# Mutating an antibody Fv against an acyl carrier protein

The target was an acyl carrier protein from Bdellovibrionota: MVQEELISKINVTLSEEFELPIEKLTSEAHLVDDLGLDSLDAVDMLVHIEDELGMKLDVEKVQHARTLGDIYKLIGEVSSDSN

The starting Fv was: VH: QVQLVQSGAEVKKPGSSVKVSCKASGYTFTSYRMHWVRQAPGQGLEWIGYILLVLDTIEYNQKFKDKATITADESTNTAYMELSSLRSEDTAVYYCARLGGRSAYWGQGTLVTVSS VL: DIQMTQSPSTLSASVGDRVTITCSASSSVKFLHWYQQKPGKAPKLLIYTASRLASGVPARFSGSGSGTEFTLTISSLQPDDFATYYCHQSSRHSQTFGQGTKVEVK

Co-folded model of the target and the binder:
């Protein structure tokens, strides 16, 4: 799965499950300050992304992410390893 | 103010086809799955499938794979579902819906009646 | 294919009663939702992700459960609550509704 496809699937997941405008979903967006996602949202985000991509993620790494770009990097790492 | 507005009721003969439309407004049409769900009279809800334009993806419930064809027109923000080879068992209200997360948005439903 | 079975299929109740509806899945479910539907109307979301109350839904509605067993509870039934209720499981590849539970006046 190419990086752009991963990003698109993550962004669709966030738009659908958290009602976030697609135009706010950038690598620089701060999960809390820009997107309004709290710690419960982080866990929900993890479960929904795992479902969309068919992979497992480390919950602790997701909870330490500060920006959406951090999420993209984390998922790119897991996708490369699990191939 | 998400709105899903469907085409009007249809009365059809067995063996014919019908195309139901669903015009979306109030959100970025290409970025959300548009689902189709039917409900036969006095029966429960059955999922038919969805279309997701940003990922160029269409998924069908296996039961409806040879019955329904889902398409969309991005320029008009309209999803379509065509039913072929209609039978009396296809008489139902057909809904379009944007499902997922904290909210669900449903069209008003389109009654398709198949009778001789 | 996940099968969703609701119990009971029909329930007779009076205003003020505590109402409990169950939903059993043939295999583990990640996302379970509850809908209310009145005749001639589209379904209305009540509970998402097993236990979270949708916007504008009265606090007398609650949901619980995980895995294969889920419950919708109405703590004190109101006249507006006579309707049919559906559980709904969702995933990227599958959407499945229970057969419905009709809550009707006793």
């Amino acid at each position: 799965m190419v990086q752009e496809e991963l990003i698109s699937k993550i962004n669709v997941t966030l738009s659908e499950e958290f009602e976030l405008p697609i135009e706010k979903l950038t690598s620089e967006a701060h999960l809390v300050d820009d997107l309004g996602l709290d710690s419960l949202d982080a866990v929900d985000m993890l479960v929904h992304i795992e479902d969309e991509l068919g992979m497992k993620l480390d919950v602790e790494k997701v909870q330490h992410a500060r920006t959406l770009g951090d999420i993209y990097k984390l998922i790119g790492e897991v996708s490369s390893d699990s191939n | 103010q998400v709105q899903l507005v469907q085409s009007g009721a249809e009365v059809k003969k067995p063996g014919s086809s019908v195309k139901v439309s669903c015009k979306a407004s109030g959100y970025t049409f290409t970025s959300y799955r548009m689902h189709w769900v039917r409900q036969a009279p006095g029966q429960g809800l059955e999922w038919i499938g969805y279309i997701l334009l940003v990922l160029d993806t269409i998924e069908y419930n296996q039961k409806f794979k040879d019955k329904a064809t889902i398409t969309a027109d991005e320029s008009t923000n309209t999803a379509y579902m065509e039913l072929s080879s209609l039978r009396s068992e296809d008489t139902a209200v057909y809904y379009c819906a944007r499902l997922g997360g904290r909210s669900a948005y449903w069209g008003q439903g389109t009654l398709v009646t198949v009778s001789s | 294919d996940i099968q969703m079975t609701q119990s009971p299929s029909t329930l007779s109740a009076s205003v003020g009663d505590r109402v409990t509806i169950t939903c059993s899945a043939s295999s583990s479910v990640k996302f379970l939702h509850w809908y209310q539907q009145k005749p001639g109307k589209a379904p209305k979301l009540l509970i998402y992700t097993a236990s979270r109350l949708a916007s504008g839904v009265p606090a007398r509605f609650s949901g619980s459960g995980s895995g294969t067993e889920f419950t919708l509870t109405i703590s004190s039934l109101q006249p507006d609550d006579f309707a049919t209720y559906y559980c709904h499981q969702s995933s990227r590849h599958s959407q499945t509704f229970g057969q419905g539970t009709k809550v009707e006046v006793k």

The site was mostly helical and strongly acidic, with target Glu16, Glu17, Glu19, Asp41, Asp44, Asp51 and Glu52 lying among nonpolar residues such as Val12, Phe18 and Val47. All structures and binding changes here were computational predictions, not experimental observations.

Numbering is sequential along each chain. Each variant was compared with the baseline, meaning the best design up to that point.

## 1. Heavy-chain S31W

Ser31 in heavy-chain CDR1 only grazed target Val12, Glu16 and Ile22. Replacing it with tryptophan was predicted to diminish binding greatly. No reliable pose emerged, so the contacts offered no explanation, though the large indole may have been hard to accommodate in this background.

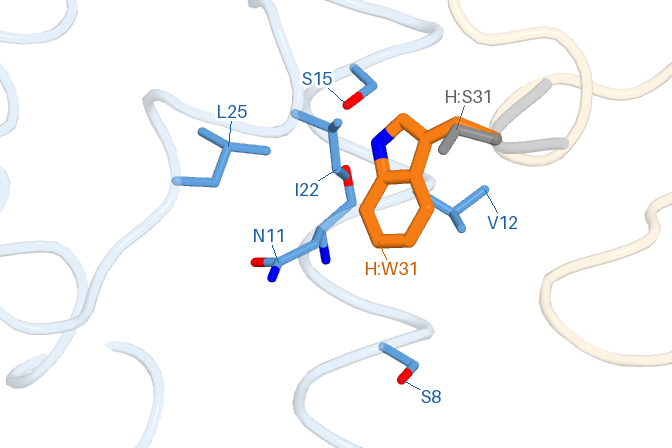
Heavy-chain S31W overlaid on the baseline pose, with the old side chain gray, the new one orange, and target residues including Val12 and Ile22 blue. Dashes in these pictures mark polar contacts in a single prediction; some don't hold up in repeat predictions, and the text doesn't count them.

## 2. Heavy-chain Y32R

Heavy-chain Tyr32 rested against target Ser15 and Glu16. With arginine there, predicted binding was far weaker, and the Fv could not be placed confidently. Even beside an acidic residue, a positive charge apparently could not replace the packing of the tyrosine.

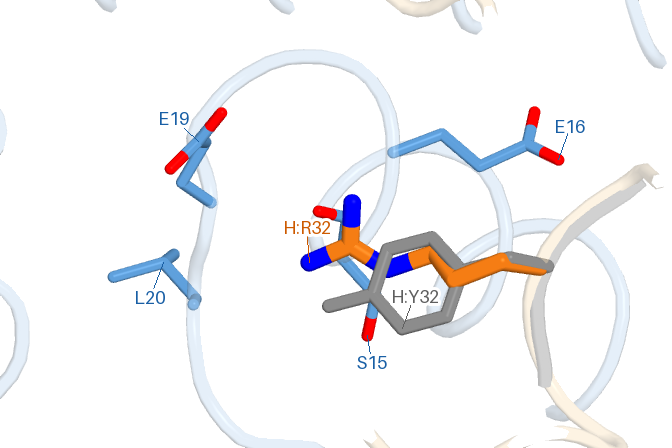
Heavy-chain Y32R overlaid on the baseline pose, near target Ser15 and Glu16.

## 3. Heavy-chain R33N

Heavy-chain Arg33 formed salt bridges with target Glu16 and Glu52, and also held Glu16 through packing and a backbone hydrogen bond. Asparagine was computed to be highly unfavorable and gave no dependable pose. A short, neutral amide probably could not span the two carboxylates.

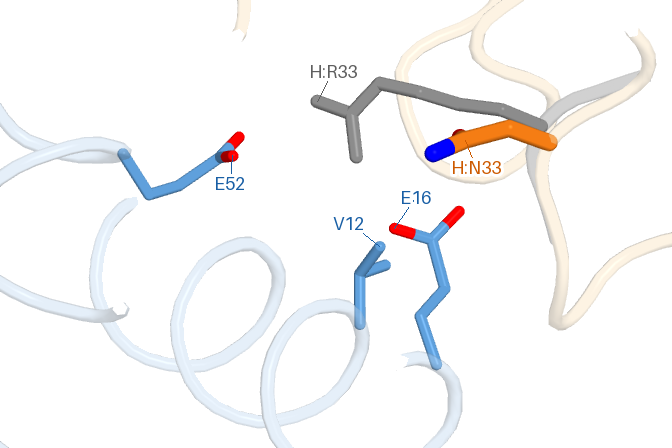
Heavy-chain R33N overlaid on the baseline pose, near target Glu16 and Glu52.

## 4. Heavy-chain R102G

Arg102 in heavy-chain CDR3 lay against target Phe18 and paired with Asp41. Predicted binding was sharply reduced with glycine, and the pose became uncertain. Removing the side chain presumably cost both interactions and may also have loosened the loop.

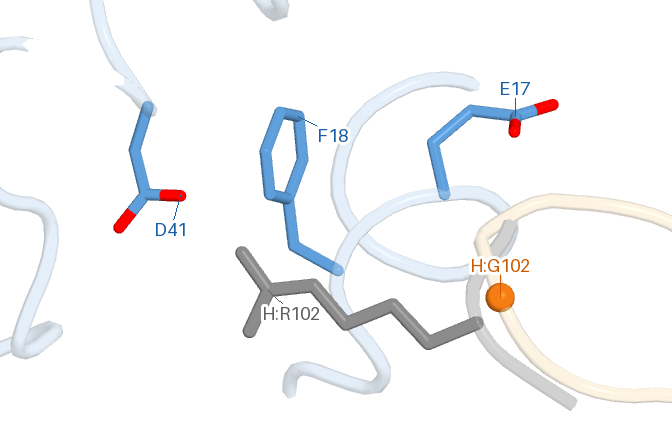
Heavy-chain R102G overlaid on the baseline pose, near target Phe18 and Asp41.

## 5. Heavy-chain Y105E

Heavy-chain Tyr105 hydrogen-bonded to target Glu19. The change to glutamate was predicted to diminish binding, though less severely than the earlier mutations. Its contacts could not be assigned reliably, but placing one carboxylate near another likely turned attraction into repulsion.

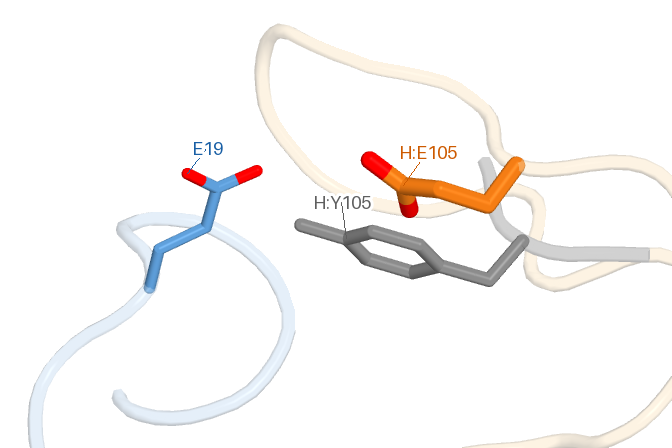
Heavy-chain Y105E beside target Glu19.

## 6. Heavy-chain L52Y

Leu52 in heavy-chain CDR2 made a nonpolar contact with target Val12. Tyrosine left predicted binding much weaker, with no well-defined pose. The long, rigid ring may have been too large for the space beside the valine.

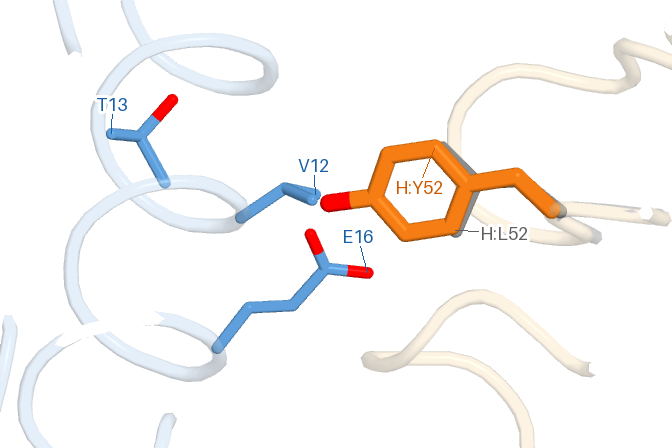
Heavy-chain L52Y overlaid on the baseline pose, near target Val12, Thr13 and Glu16.

## 7. Heavy-chain G101S

Heavy-chain Gly101 made a backbone hydrogen bond to target Glu17. Serine was predicted to boost binding, and G101S joined the baseline.

The serine kept the backbone bond, packed against Glu17 and added hydrogen bonds to target Glu17 and His48. Its hydroxyl seemed small enough to reach these polar partners without displacing the loop.

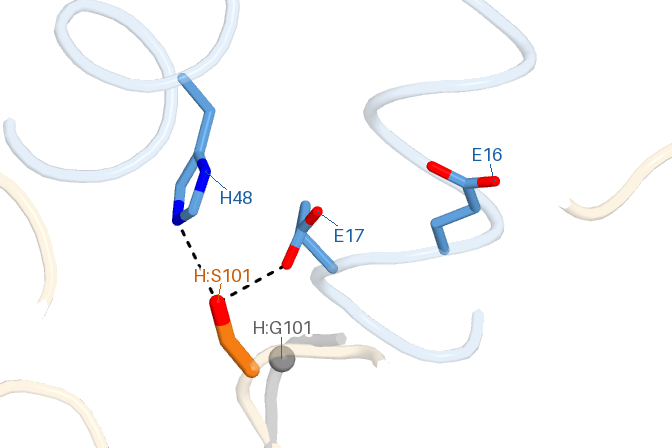
Heavy-chain G101S with target Glu16, Glu17 and His48.

## 8. Light-chain R52H

Arg52 in light-chain CDR2 formed a salt bridge with target Asp44. With histidine, predicted binding was essentially unchanged, and the baseline kept arginine. Histidine made no consistent target contact, which suggested that this salt bridge was dispensable in this background.

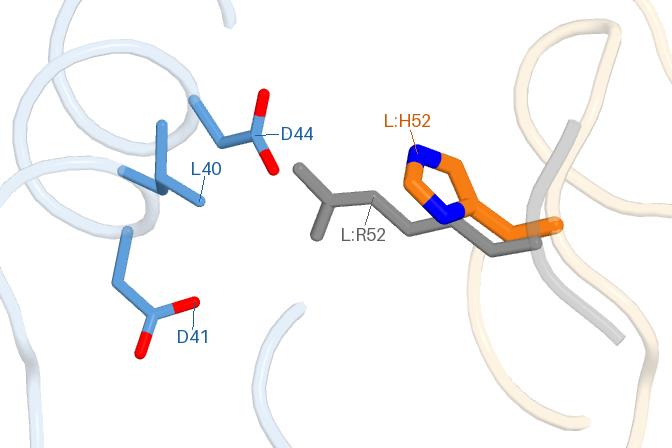
Light-chain R52H with target Leu40, Asp41 and Asp44.

## 9. Heavy-chain S31W

In the baseline carrying G101S, heavy-chain Ser31 lightly brushed target Val12 and Glu16. Tryptophan was computed to be favorable this time and was carried forward.

The indole packed against target Asn11, Val12 and Ile22 and hydrogen-bonded to Ser15, while heavy-chain Ser103 gained packing against target Glu19. Covering the nonpolar patch probably supplied the benefit. Only G101S separated this variant from variant 1, so the extra CDR3 hydrogen bonds may have steadied a pose in which tryptophan fitted.

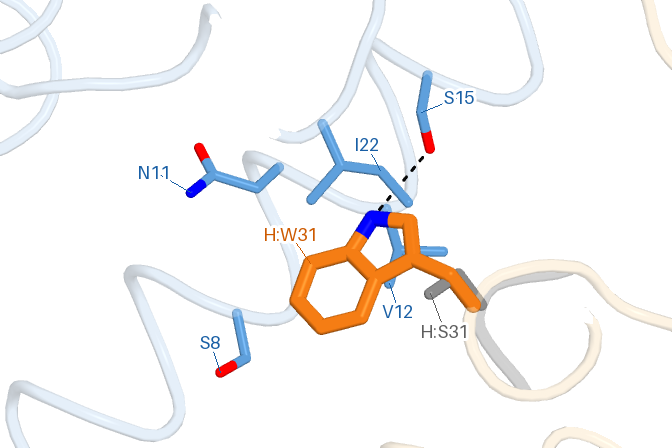
Heavy-chain S31W with target Asn11, Val12, Ser15 and Ile22.

## 10. Heavy-chain R98L

Heavy-chain Arg98 had begun in a salt bridge with target Glu19 but now made only marginal contact with it. Leucine greatly reduced predicted binding and left no trustworthy pose. So faint a contact did not explain the loss; the arginine may have supported the CDR3 conformation or provided longer-range attraction to the acidic surface.

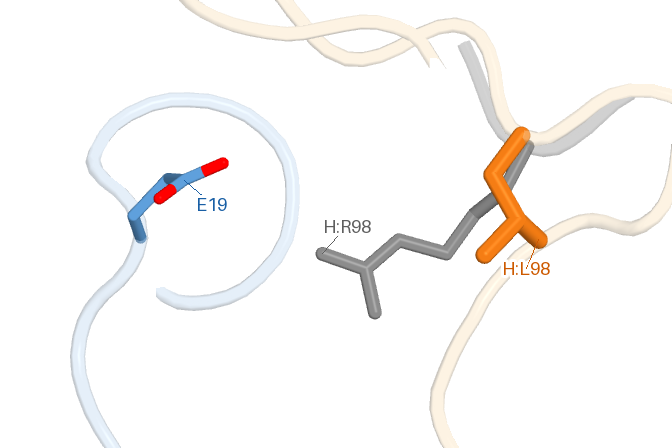
Heavy-chain R98L overlaid on the baseline pose, near target Glu19.

## 11. Heavy-chain S103N

Heavy-chain Ser103 both packed against and hydrogen-bonded to target Glu19. Predicted binding stayed about the same with asparagine, which was not retained. The packing survived while the hydrogen bond disappeared, suggesting some tolerance among small polar residues here.

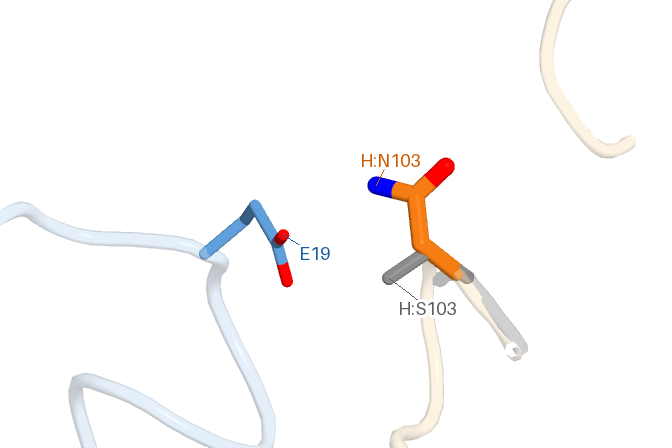
Heavy-chain S103N beside target Glu19.

## 12. Heavy-chain L52M

Heavy-chain Leu52, still against target Val12, was changed to methionine. The mutation was computed to be strongly unfavorable.

Methionine kept the Val12 contact. Light-chain Lys30 even gained packing and a salt bridge with target Asp51, and light-chain Arg52 gained a hydrogen bond to the backbone of target Leu40. The contacts therefore did not account for the result, although a flexible, unbranched side chain may have fitted less snugly.

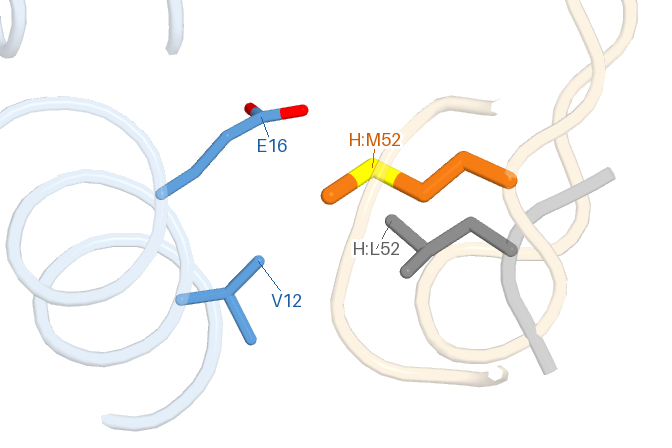
Heavy-chain L52M with target Val12 and Glu16.

## 13. Light-chain F31Y

Phe31 in light-chain CDR1 sat against target Val47, His48 and Asp51. Predicted binding was far weaker with tyrosine.

The ring kept those neighbors and added a hydrogen bond to Asp51. Light-chain Lys30 gained a salt bridge to the same aspartate, and heavy-chain Trp31 reached target Ser8. However, heavy-chain Ser101 lost its hydrogen bond to target His48, and light-chain Arg92 lost its backbone bond to target Asp51. Making room for the hydroxyl may have shifted the interface at the expense of more valuable bonds.

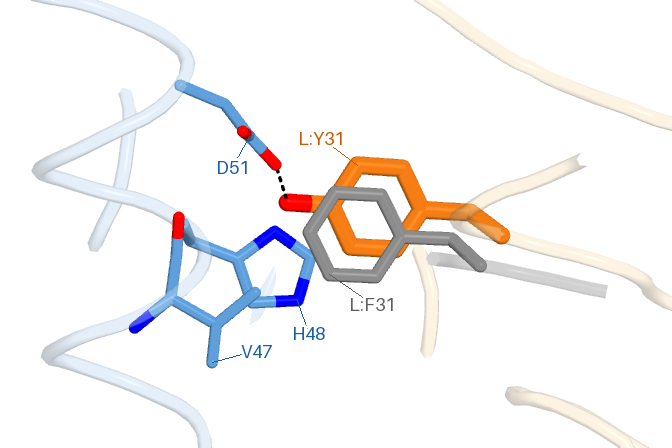
Light-chain F31Y with target Val47, His48 and Asp51.

## 14. Heavy-chain L52I

Heavy-chain Leu52, the neighbor of target Val12, was exchanged for its isomer isoleucine. Predicted binding was improved, and L52I entered the baseline.

Isoleucine maintained the Val12 contact, and heavy-chain Leu55 now packed against that valine too. Given the results with tyrosine and methionine, shape seemed to matter more than hydrophobicity alone. A compact, beta-branched residue may have let the loop settle closer to the helix.

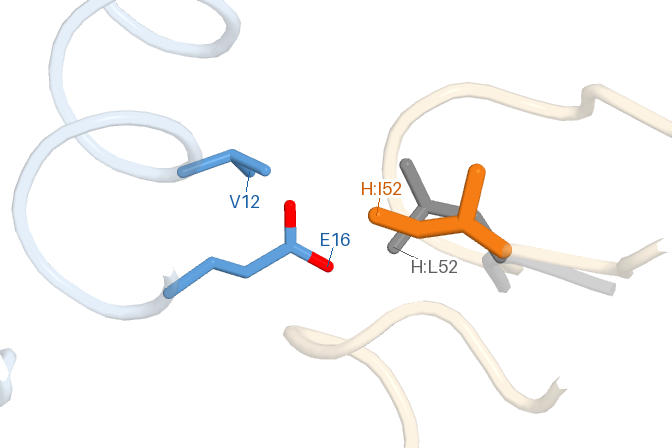
Heavy-chain L52I with target Val12 and Glu16.

## 15. Heavy-chain Y32F

Heavy-chain Tyr32, which lay along target Ser15 and Glu16, was replaced by phenylalanine. This was predicted to diminish binding severely, and no convincing pose was found. The packing contacts did not reveal why the hydroxyl mattered, but together with Y32R the result suggested a need for the whole tyrosine side chain.

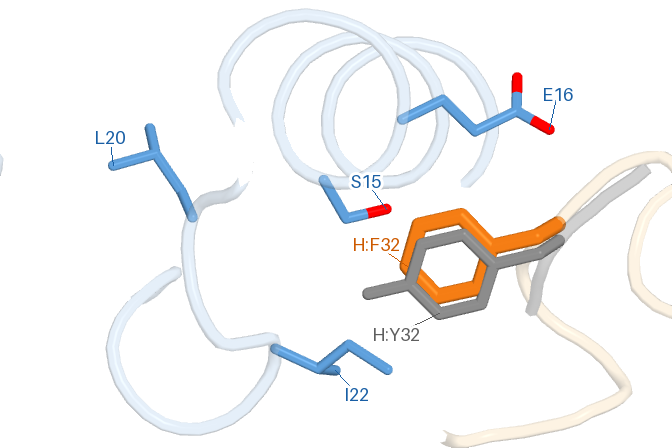
Heavy-chain Y32F overlaid on the baseline pose, near target Ser15 and Glu16.

## 16. Light-chain R52I

By now, light-chain Arg52 formed salt bridges with both target Asp41 and Asp44. Isoleucine was computed to be very unfavorable and left the pose unresolved.

Because histidine had been tolerated earlier, losing arginine was not a sufficient explanation. The position may have grown more important with the second bridge, or a branched hydrocarbon may have suited these acidic surroundings less than polar histidine did.

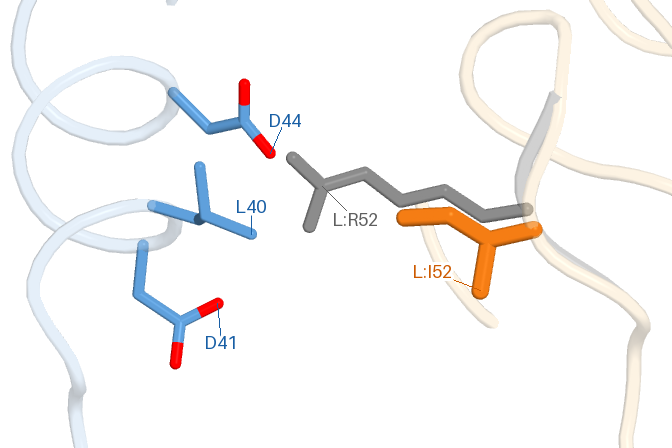
Light-chain R52I overlaid on the baseline pose, near target Asp41 and Asp44.

## 17. Heavy-chain R33Y

Heavy-chain Arg33 still bridged target Glu16 and Glu52, with its packing and backbone bond to Glu16 intact. With tyrosine, predicted binding was drastically reduced, and the complex could not be modelled with confidence. Neither this ring nor the smaller asparagine substituted for arginine, which pointed to a need for positive charge with long reach.

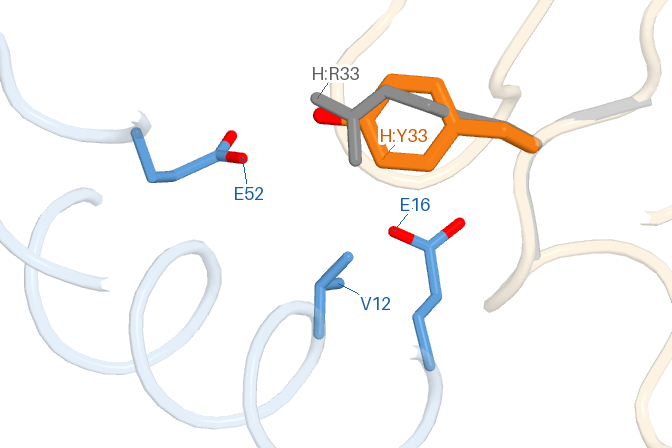
Heavy-chain R33Y overlaid on the baseline pose, near target Glu16 and Glu52.

## The resulting design and what the predictions favored

The best design carried heavy-chain S31W, L52I and G101S: VH: QVQLVQSGAEVKKPGSSVKVSCKASGYTFTWYRMHWVRQAPGQGLEWIGYIILVLDTIEYNQKFKDKATITADESTNTAYMELSSLRSEDTAVYYCARLGSRSAYWGQGTLVTVSS VL: DIQMTQSPSTLSASVGDRVTITCSASSSVKFLHWYQQKPGKAPKLLIYTASRLASGVPARFSGSGSGTEFTLTISSLQPDDFATYYCHQSSRHSQTFGQGTKVEVK

Its predicted binding was far stronger than that of the starting Fv, although confidence in the modelled interface was only moderate.

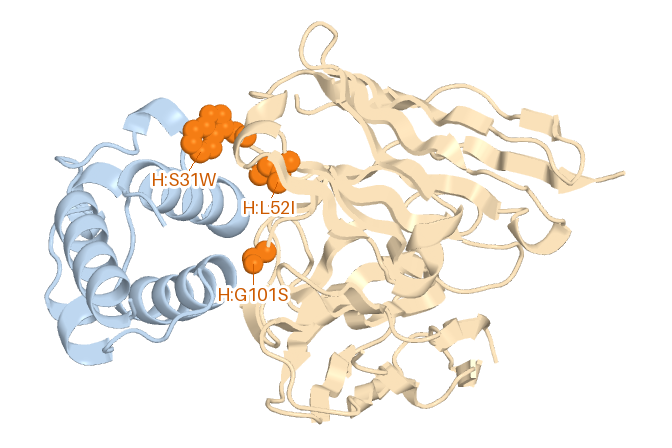
The final complex, with the target pale blue, the Fv pale orange and the side chains of heavy-chain S31W, L52I and G101S as orange spheres.

The predictions favored well-placed positive charges facing the target's acids: heavy-chain Arg33 at Glu16 and Glu52, heavy-chain Arg102 at Asp41, and light-chain Arg52 at Asp41 and Asp44. Heavy-chain Arg98 was worth keeping despite little direct contact. Light-chain Lys30 and Arg92 also formed salt bridges but were never varied.

Around target Val12 and Ile22, the preference was for closely fitted nonpolar packing, with isoleucine at heavy-chain position 52 and tryptophan at 31. The tryptophan helped only once heavy-chain Ser101 had supplied a small hydroxyl for target Glu17 and His48. Heavy-chain Tyr32 and light-chain Phe31 each preferred their original ring, down to the presence or absence of a hydroxyl.

The predictions disfavored removing the heavy-chain arginines at the interface, putting an acid near target Glu19, placing isoleucine at light-chain position 52, and using a bulky or unbranched residue at heavy-chain position 52. Extra contacts alone did not guarantee stronger predicted binding.